# Shaping a minibinder for a CBS domain-containing protein

Our target was a CBS domain-containing protein from Cytophagales, or possibly one domain of it. Its binding site combined an early loop and helix with a helix near the chain's end.

Target: MIAEELINQMIPPLKLSDTPAKAVRWMEEFRVNQLPVVKLRQFLGLITEEDILEAKVAHESLQTVPFGYEDVFVLHNQHFYNVMETAIKNKVQVVPVLDEQREFLGVITVNDTISAFGQMSALQGQGGILVLSMNERDYSLTEISRLVESNNAKILSSYVSPDEVDPFRIRLTLKINTSDLKRIIATFERFNYRITAQYQDATEEKDDQDRLDMLLRFINI

Starting binder, 84 residues: SPERTFEKILAYFREEGDFSEKELIQRPWILEELMSIYAGFVRKAARGGSEEDKRKKKMFESFYRQLAPLKEYYLKKIHEKLAQ

Backbone model:
Amino acid sequence: MIAEELINQMIPPLKLSDTPAKAVRWMEEFRVNQLPVVKLRQFLGLITEEDILEAKVAHESLQTVPFGYEDVFVLHNQHFYNVMETAIKNKVQVVPVLDEQREFLGVITVNDTISAFGQMSALQGQGGILVLSMNERDYSLTEISRLVESNNAKILSSYVSPDEVDPFRIRLTLKINTSDLKRIIATFERFNYRITAQYQDATEEKDDQDRLDMLLRFINI
Amino acid sequence: SPERTFEKILAYFREEGDFSEKELIQRPWILEELMSIYAGFVRKAARGGSEEDKRKKKMFESFYRQLAPLKEYYLKKIHEKLAQ
Repeated sequence: MIAEELINQMIPPLKLSDTPAKAVRWMEEFRVNQLPVVKLRQFLGLITEEDILEAKVAHESLQTVPFGYEDVFVLHNQHFYNVMETAIKNKVQVVPVLDEQREFLGVITVNDTISAFGQMSALQGQGGILVLSMNERDYSLTEISRLVESNNAKILSSYVSPDEVDPFRIRLTLKINTSDLKRIIATFERFNYRITAQYQDATEEKDDQDRLDMLLRFINI
Repeated sequence: SPERTFEKILAYFREEGDFSEKELIQRPWILEELMSIYAGFVRKAARGGSEEDKRKKKMFESFYRQLAPLKEYYLKKIHEKLAQ
């Protein structure tokens, strides 16, 4: 997934001629704390509700409100991970997307990045989660995958994180395409892997029919 | 029946009226969720090989494709209202 595929389709840019009241109203409606300001397709920066409130003079337009984040953006062809890195590094909830000519294409919100991560096939399928602990030097995804596949299952995703206590150990989180983890756990234990957690019900995707029924109740049909 | 349920869904989104900003903003979100659900039904039907599974796949693909123009319509309405 690249940045241009993730652009939020609902959030338009603010103009310098827009009122501060409109900006605050849009922040509330789109549930963001920042919005892009654009002039003639040029990205000027991100304005926040705090920027508006800290302006000590009543303003008729955004032209006179100071704001920042002029250098906070990604290019349209950058990877989804670069979008996340930019948001984290700059502590923003909205990431502007520019083309190669530095013209504004749109923004990506934190919710858009969560949705994109959830759309990765590994996270949307039914399945269980296992968490293993091991020494970093003993980590072999090849062996771990083979053990899972020997039980007629597949790893949908894996994630390595540092152990909270021991700097020489890692945690390996696996999403597996079955929620019946008993045989897989037994296999890992036979090969001296330590299972520190399992999540069978919490990792199962809701039945799509249940999702539909819930949504139909929400819209009263 | 899935067809009757989908007809009700279409009727909901084709209903005319003056919508608030909140109502307009909710509709693309609801449509995106529905498209995700019907894409899931397509994937489930695609795993089967029966003639019934093939029929279901085509049906759910058709539902998915009919929702996309509705989402685009509401996105345009939101942008028009917010541009004022």

All structures and outcomes here came from computation, not experiment. Each mutant was built on the best design so far, the reference, and compared with it. Changes were always in the binder, and I'll label target residues as such.

## 1. F19Y and P28V

F19 sat in a loop without steady target contact, while P28, in helix 2, lay against target M10. So here's the deal: this mutant was predicted to bind far better, and it became the reference.

V28 kept the contact and Y19 stayed clear. Elsewhere, W29 reached target R31, I78 met target M10, and K71 hydrogen-bonded to target Q9. Removing proline may have relaxed the helix, though neither change was tested alone.

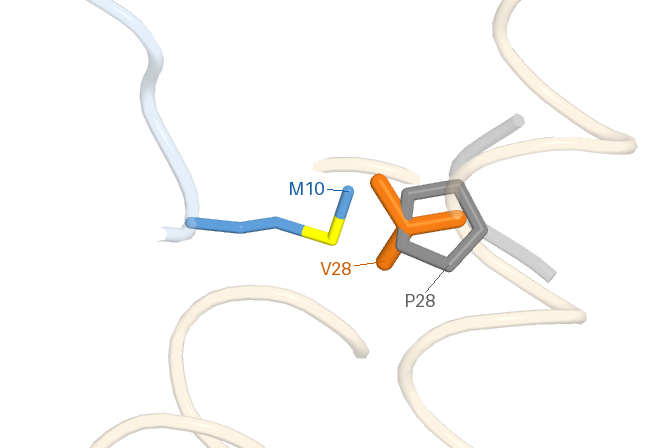
P28V beside target M10, with the old side chain gray, the new one orange and target residues blue. Here and below, any dashes link polar atoms that lie close in one sampled model; the discussion ignores those that don't recur across predictions.

## 2. I25M and W29K

I25 touched target M10 and F30, and neighboring W29 covered both, plus target R31. The computed verdict was a large loss.

M25 preserved its contacts, but K29 reached only M10. A slender, charged lysine probably could not replace the broad ring on this largely hydrophobic patch.

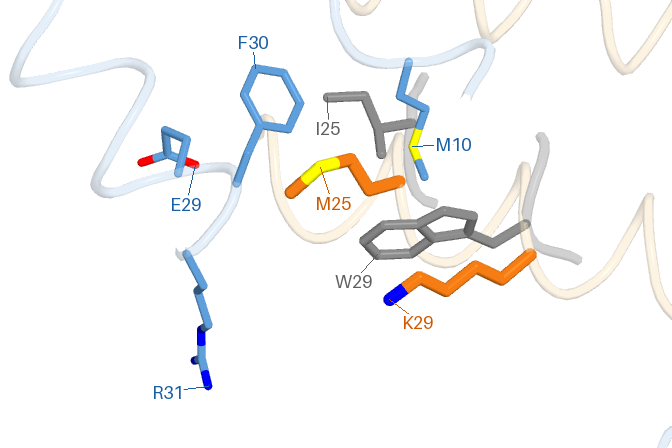
I25M and W29K near target M10, F30 and R31.

## 3. E33W and I37Y

In helix 2, E33 formed a salt bridge with target R211 and touched target L215, while I37 rested against target D208, R211 and L212. We'd expect weaker binding than the reference's here.

W33 added target L212, but the bridge vanished, as did S36's hydrogen bond to R211 and I30's contacts with target F218 and I219. The large rings may have crowded the interface.

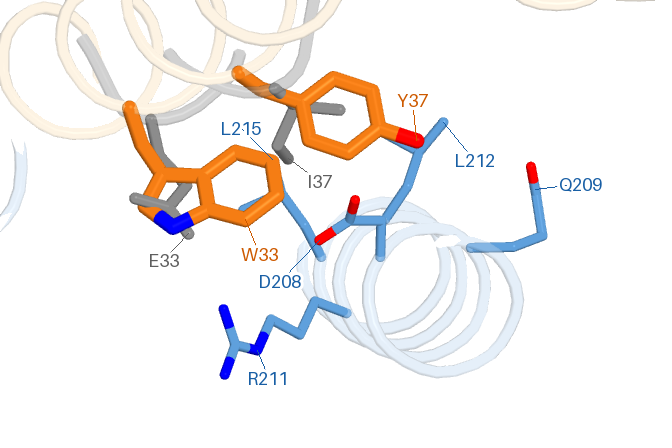
E33W and I37Y near target R211, L212 and L215.

## 4. I37D and G40K

I37 nestled among target D208, R211 and L212, and G40, a turn along, only grazed D208. When binding was modelled, this mutant held less strongly than the reference.

D37 formed a salt bridge with R211, and K40 and K44 did so with D208. Yet E33 and S36 lost hold of R211. The new charge pairs apparently could not repay that loss and isoleucine's missing packing.

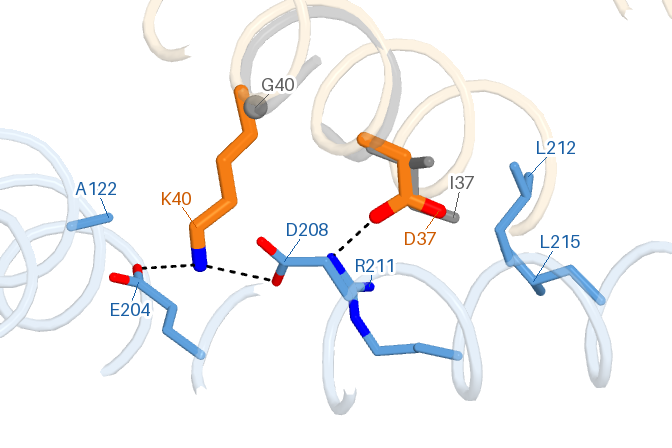
I37D and G40K near target D208, R211 and L212.

## 5. E33S and I37A

These changes shrank E33, the partner of target R211, and I37, which lay against target D208, R211 and L212. Versus the reference, predicted binding was worse.

S33 still touched target L215 but made no salt bridge, and A37 hardly reached its neighbors. Small side chains probably left this stretch underfilled.

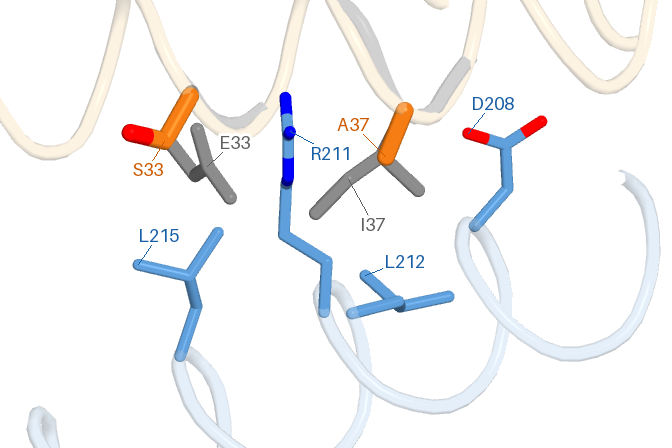
E33S and I37A near target R211, L212 and L215.

## 6. T5Y and L82I

T5, in helix 1, touched target L216, and L82, in helix 3, met target P12, W26 and F30. This time, the prediction was weaker binding.

Y5 kept its contact and R43 gained a hydrogen bond to target Q124, but I82 lost F30. Isoleucine branches closer to the backbone and may have fitted this aromatic surface less well.

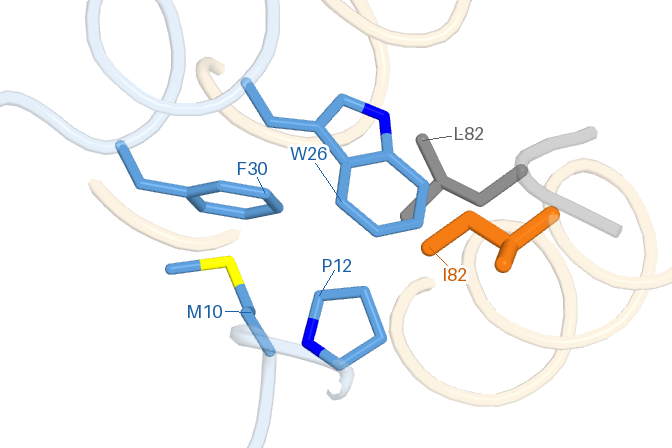
L82I near target P12, W26 and F30.

## 7. K8V and L34N

K8, in helix 1, just brushed target I221, and L34, in helix 2, leaned on target L215. The computed verdict was a loss.

V8 settled against I221 and N34 still touched L215, so contacts alone don't explain it. Placing a polar amide against leucine may have been costly.

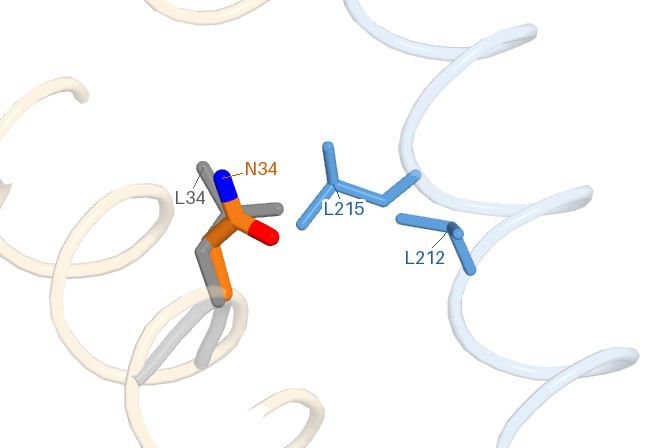
L34N near target L212 and L215.

## 8. K8R and L34V

Again the changes fell on K8, at the edge of target I221, and L34, against target L215. We'd expect binding roughly on par with the reference, which stayed.

R8 lay against I221, V34 retained L215, and H79 gained a hydrogen bond to target M10's backbone. Alongside mutant 7, this suggested that position 34 needed hydrophobic character more than length, although position 8 differed too.

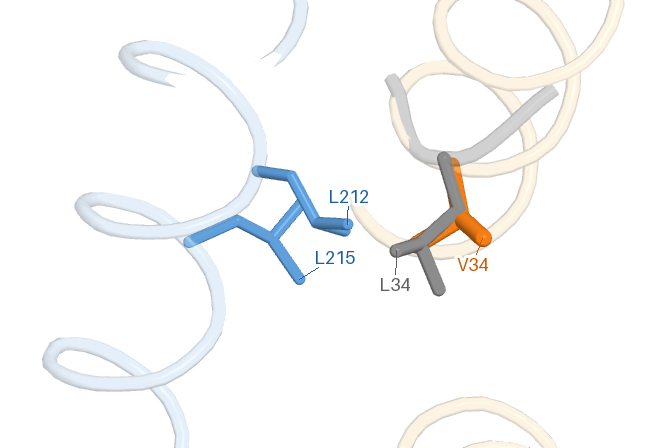
L34V near target L212 and L215.

## 9. G40S and H79K

G40 scarcely reached target D208, while H79, in helix 3, hydrogen-bonded to target Q9's backbone. In the model, this mutant bound about as strongly as the reference and was not kept.

S40 hydrogen-bonded to D208, but K79 lost histidine's bond, I37 left D208, and F41 left target Q209 and L212. Gains and losses may have cancelled.

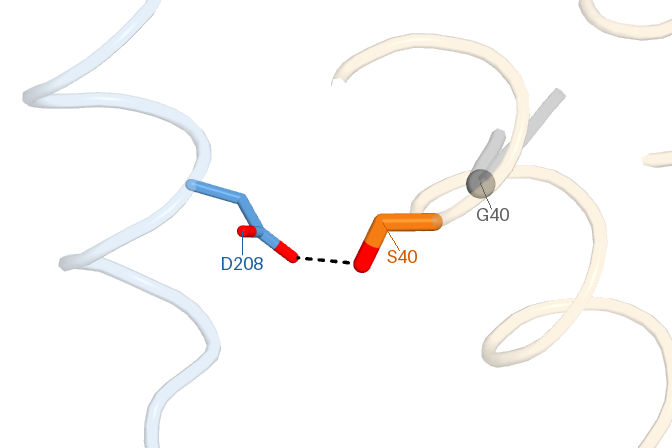
G40S beside target D208.

## 10. K22R and I37H

K22, in helix 2, skimmed target E29, and I37 contacted target D208, R211 and L212. Against the reference, this pair was predicted to bind worse.

R22 came no closer. H37 lost D208, while E33 and S36 lost their bonds to R211. The polar ring probably disturbed a spot that isoleucine had fitted neatly.

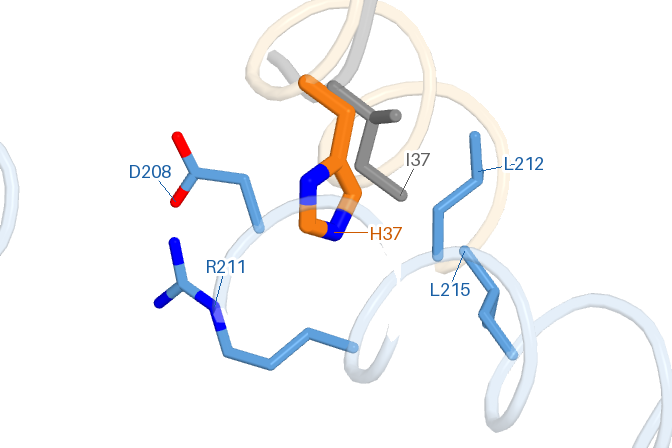
I37H near target D208, R211 and L212.

## 11. W29Q and L75K

W29 spanned target M10, F30 and R31, and L75, in helix 3, touched target Q9 and M10. Here's how it went: predicted binding was far worse.

K75 kept both contacts, but Q29 only grazed M10, and K71 and I78 lost their partners. As in mutant 2, losing tryptophan's broad surface was a likely cause, though a charge beside M10 could have contributed.

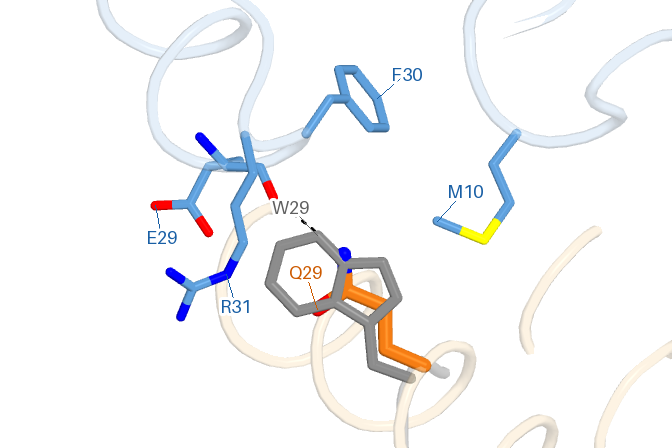
W29Q near target M10, F30 and R31.

## 12. L75N and L82F

In helix 3, L75 lay against target Q9 and M10, and L82 against target P12, W26 and F30. The calculation returned a loss.

The binder shifted, with N75 hydrogen-bonding to target R190 and F82 meeting target F191. W29 lost M10 and R31, and E21 lost its salt bridge to target R25. The leucines may have helped hold the original placement.

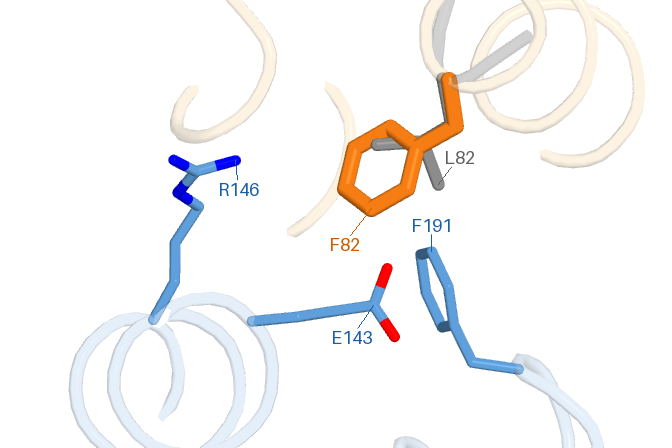
L82F near target F191, with the old binder laid onto the new pose.

## 13. Y12F and G40N

Y12, in helix 1, touched target I219, and G40 sat at the fringe of target D208. We'd expect about equal binding, so the reference stood.

F12 kept its contact, suggesting that the hydroxyl was dispensable. N40 hydrogen-bonded to D208 while F41 lost target Q209, again yielding no evident net benefit.

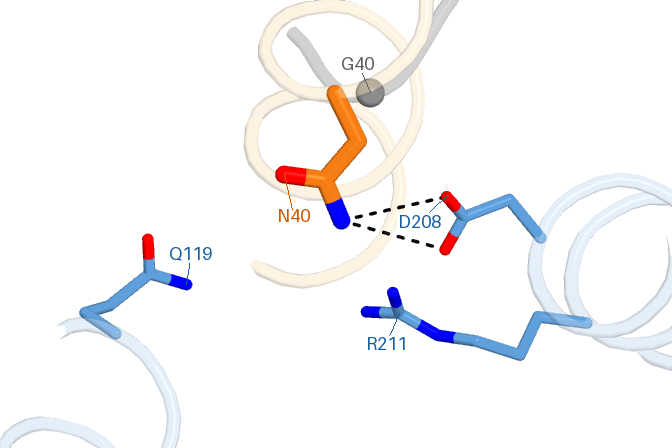
G40N near target D208 and R211.

## 14. K8R and L82R

K8 made only glancing contact with target I221, whereas L82 sat against target P12, W26 and F30. Modelled binding was far weaker than the reference's.

R8 hydrogen-bonded to I221's backbone, but R82 retained only P12, and I25, W29 and E21 also lost contacts. Since mutant 8 had tolerated K8R, the likelier cause was putting a charge where leucine had met aromatic rings.

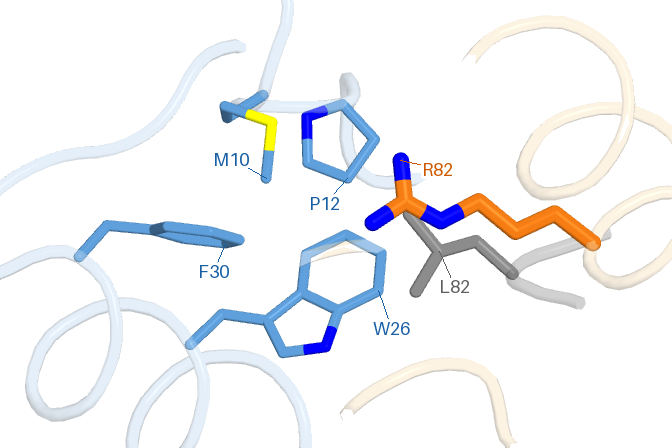
L82R near target P12, W26 and F30.

## 15. L75I and I78L

L75 touched target Q9 and M10, and I78, a turn along helix 3, touched M10. Versus the reference, this mutant was predicted to bind better, and it took over.

I75 kept only Q9, but L78 reached target F30 as well as M10, and H79 added a hydrogen bond to M10's backbone. Swapping the isomers probably improved the fit while preserving hydrophobicity.

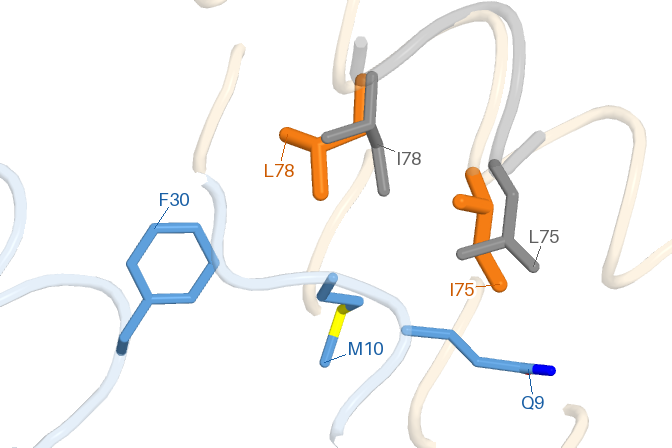
L75I and I78L near target Q9, M10 and F30.

## What the target wanted

The overall best was mutant 15, carrying F19Y, P28V, L75I and I78L. It had a confidently modelled interface and was predicted to bind far better than the start.

Final binder: SPERTFEKILAYFREEGDYSEKELIQRVWILEELMSIYAGFVRKAARGGSEEDKRKKKMFESFYRQLAPLKEYYIKKLHEKLAQ

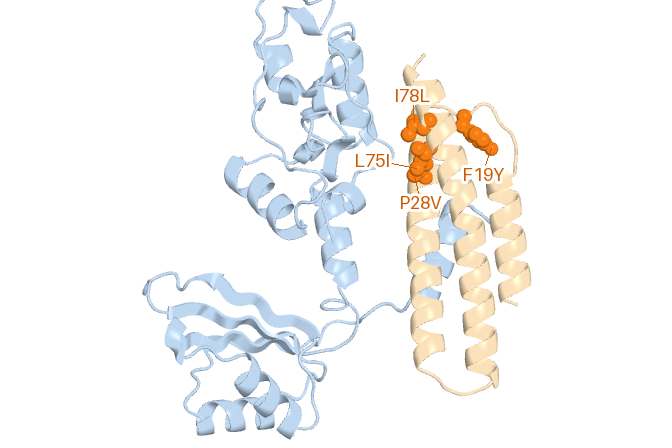
The final complex, with the target pale blue, the binder pale orange and changed side chains as orange spheres.

Around target M10, P12, W26 and F30, the predictions favored a fitted hydrophobic face: the broad ring of W29, supported by aliphatic I25, V28, L78 and L82, with I75 beside target Q9.

Along the target's terminal helix, they favored isoleucine at binder position 37, with acidic E33 and small, polar S36 holding target R211. Binder position 34 suited leucine or valine, and position 12 either aromatic tried. I9, I30 and F41 completed that surface but were never varied.

The predictions argued against polar replacements for W29, charge or altered shape at binder position 82, and rings, charge or shrinkage at 37. Because changes came in pairs, those assignments remained inferences. Extra polar bonds at binder positions 8 and 40 brought no evident gain, so the predictions favored preserving the hydrophobic fit first.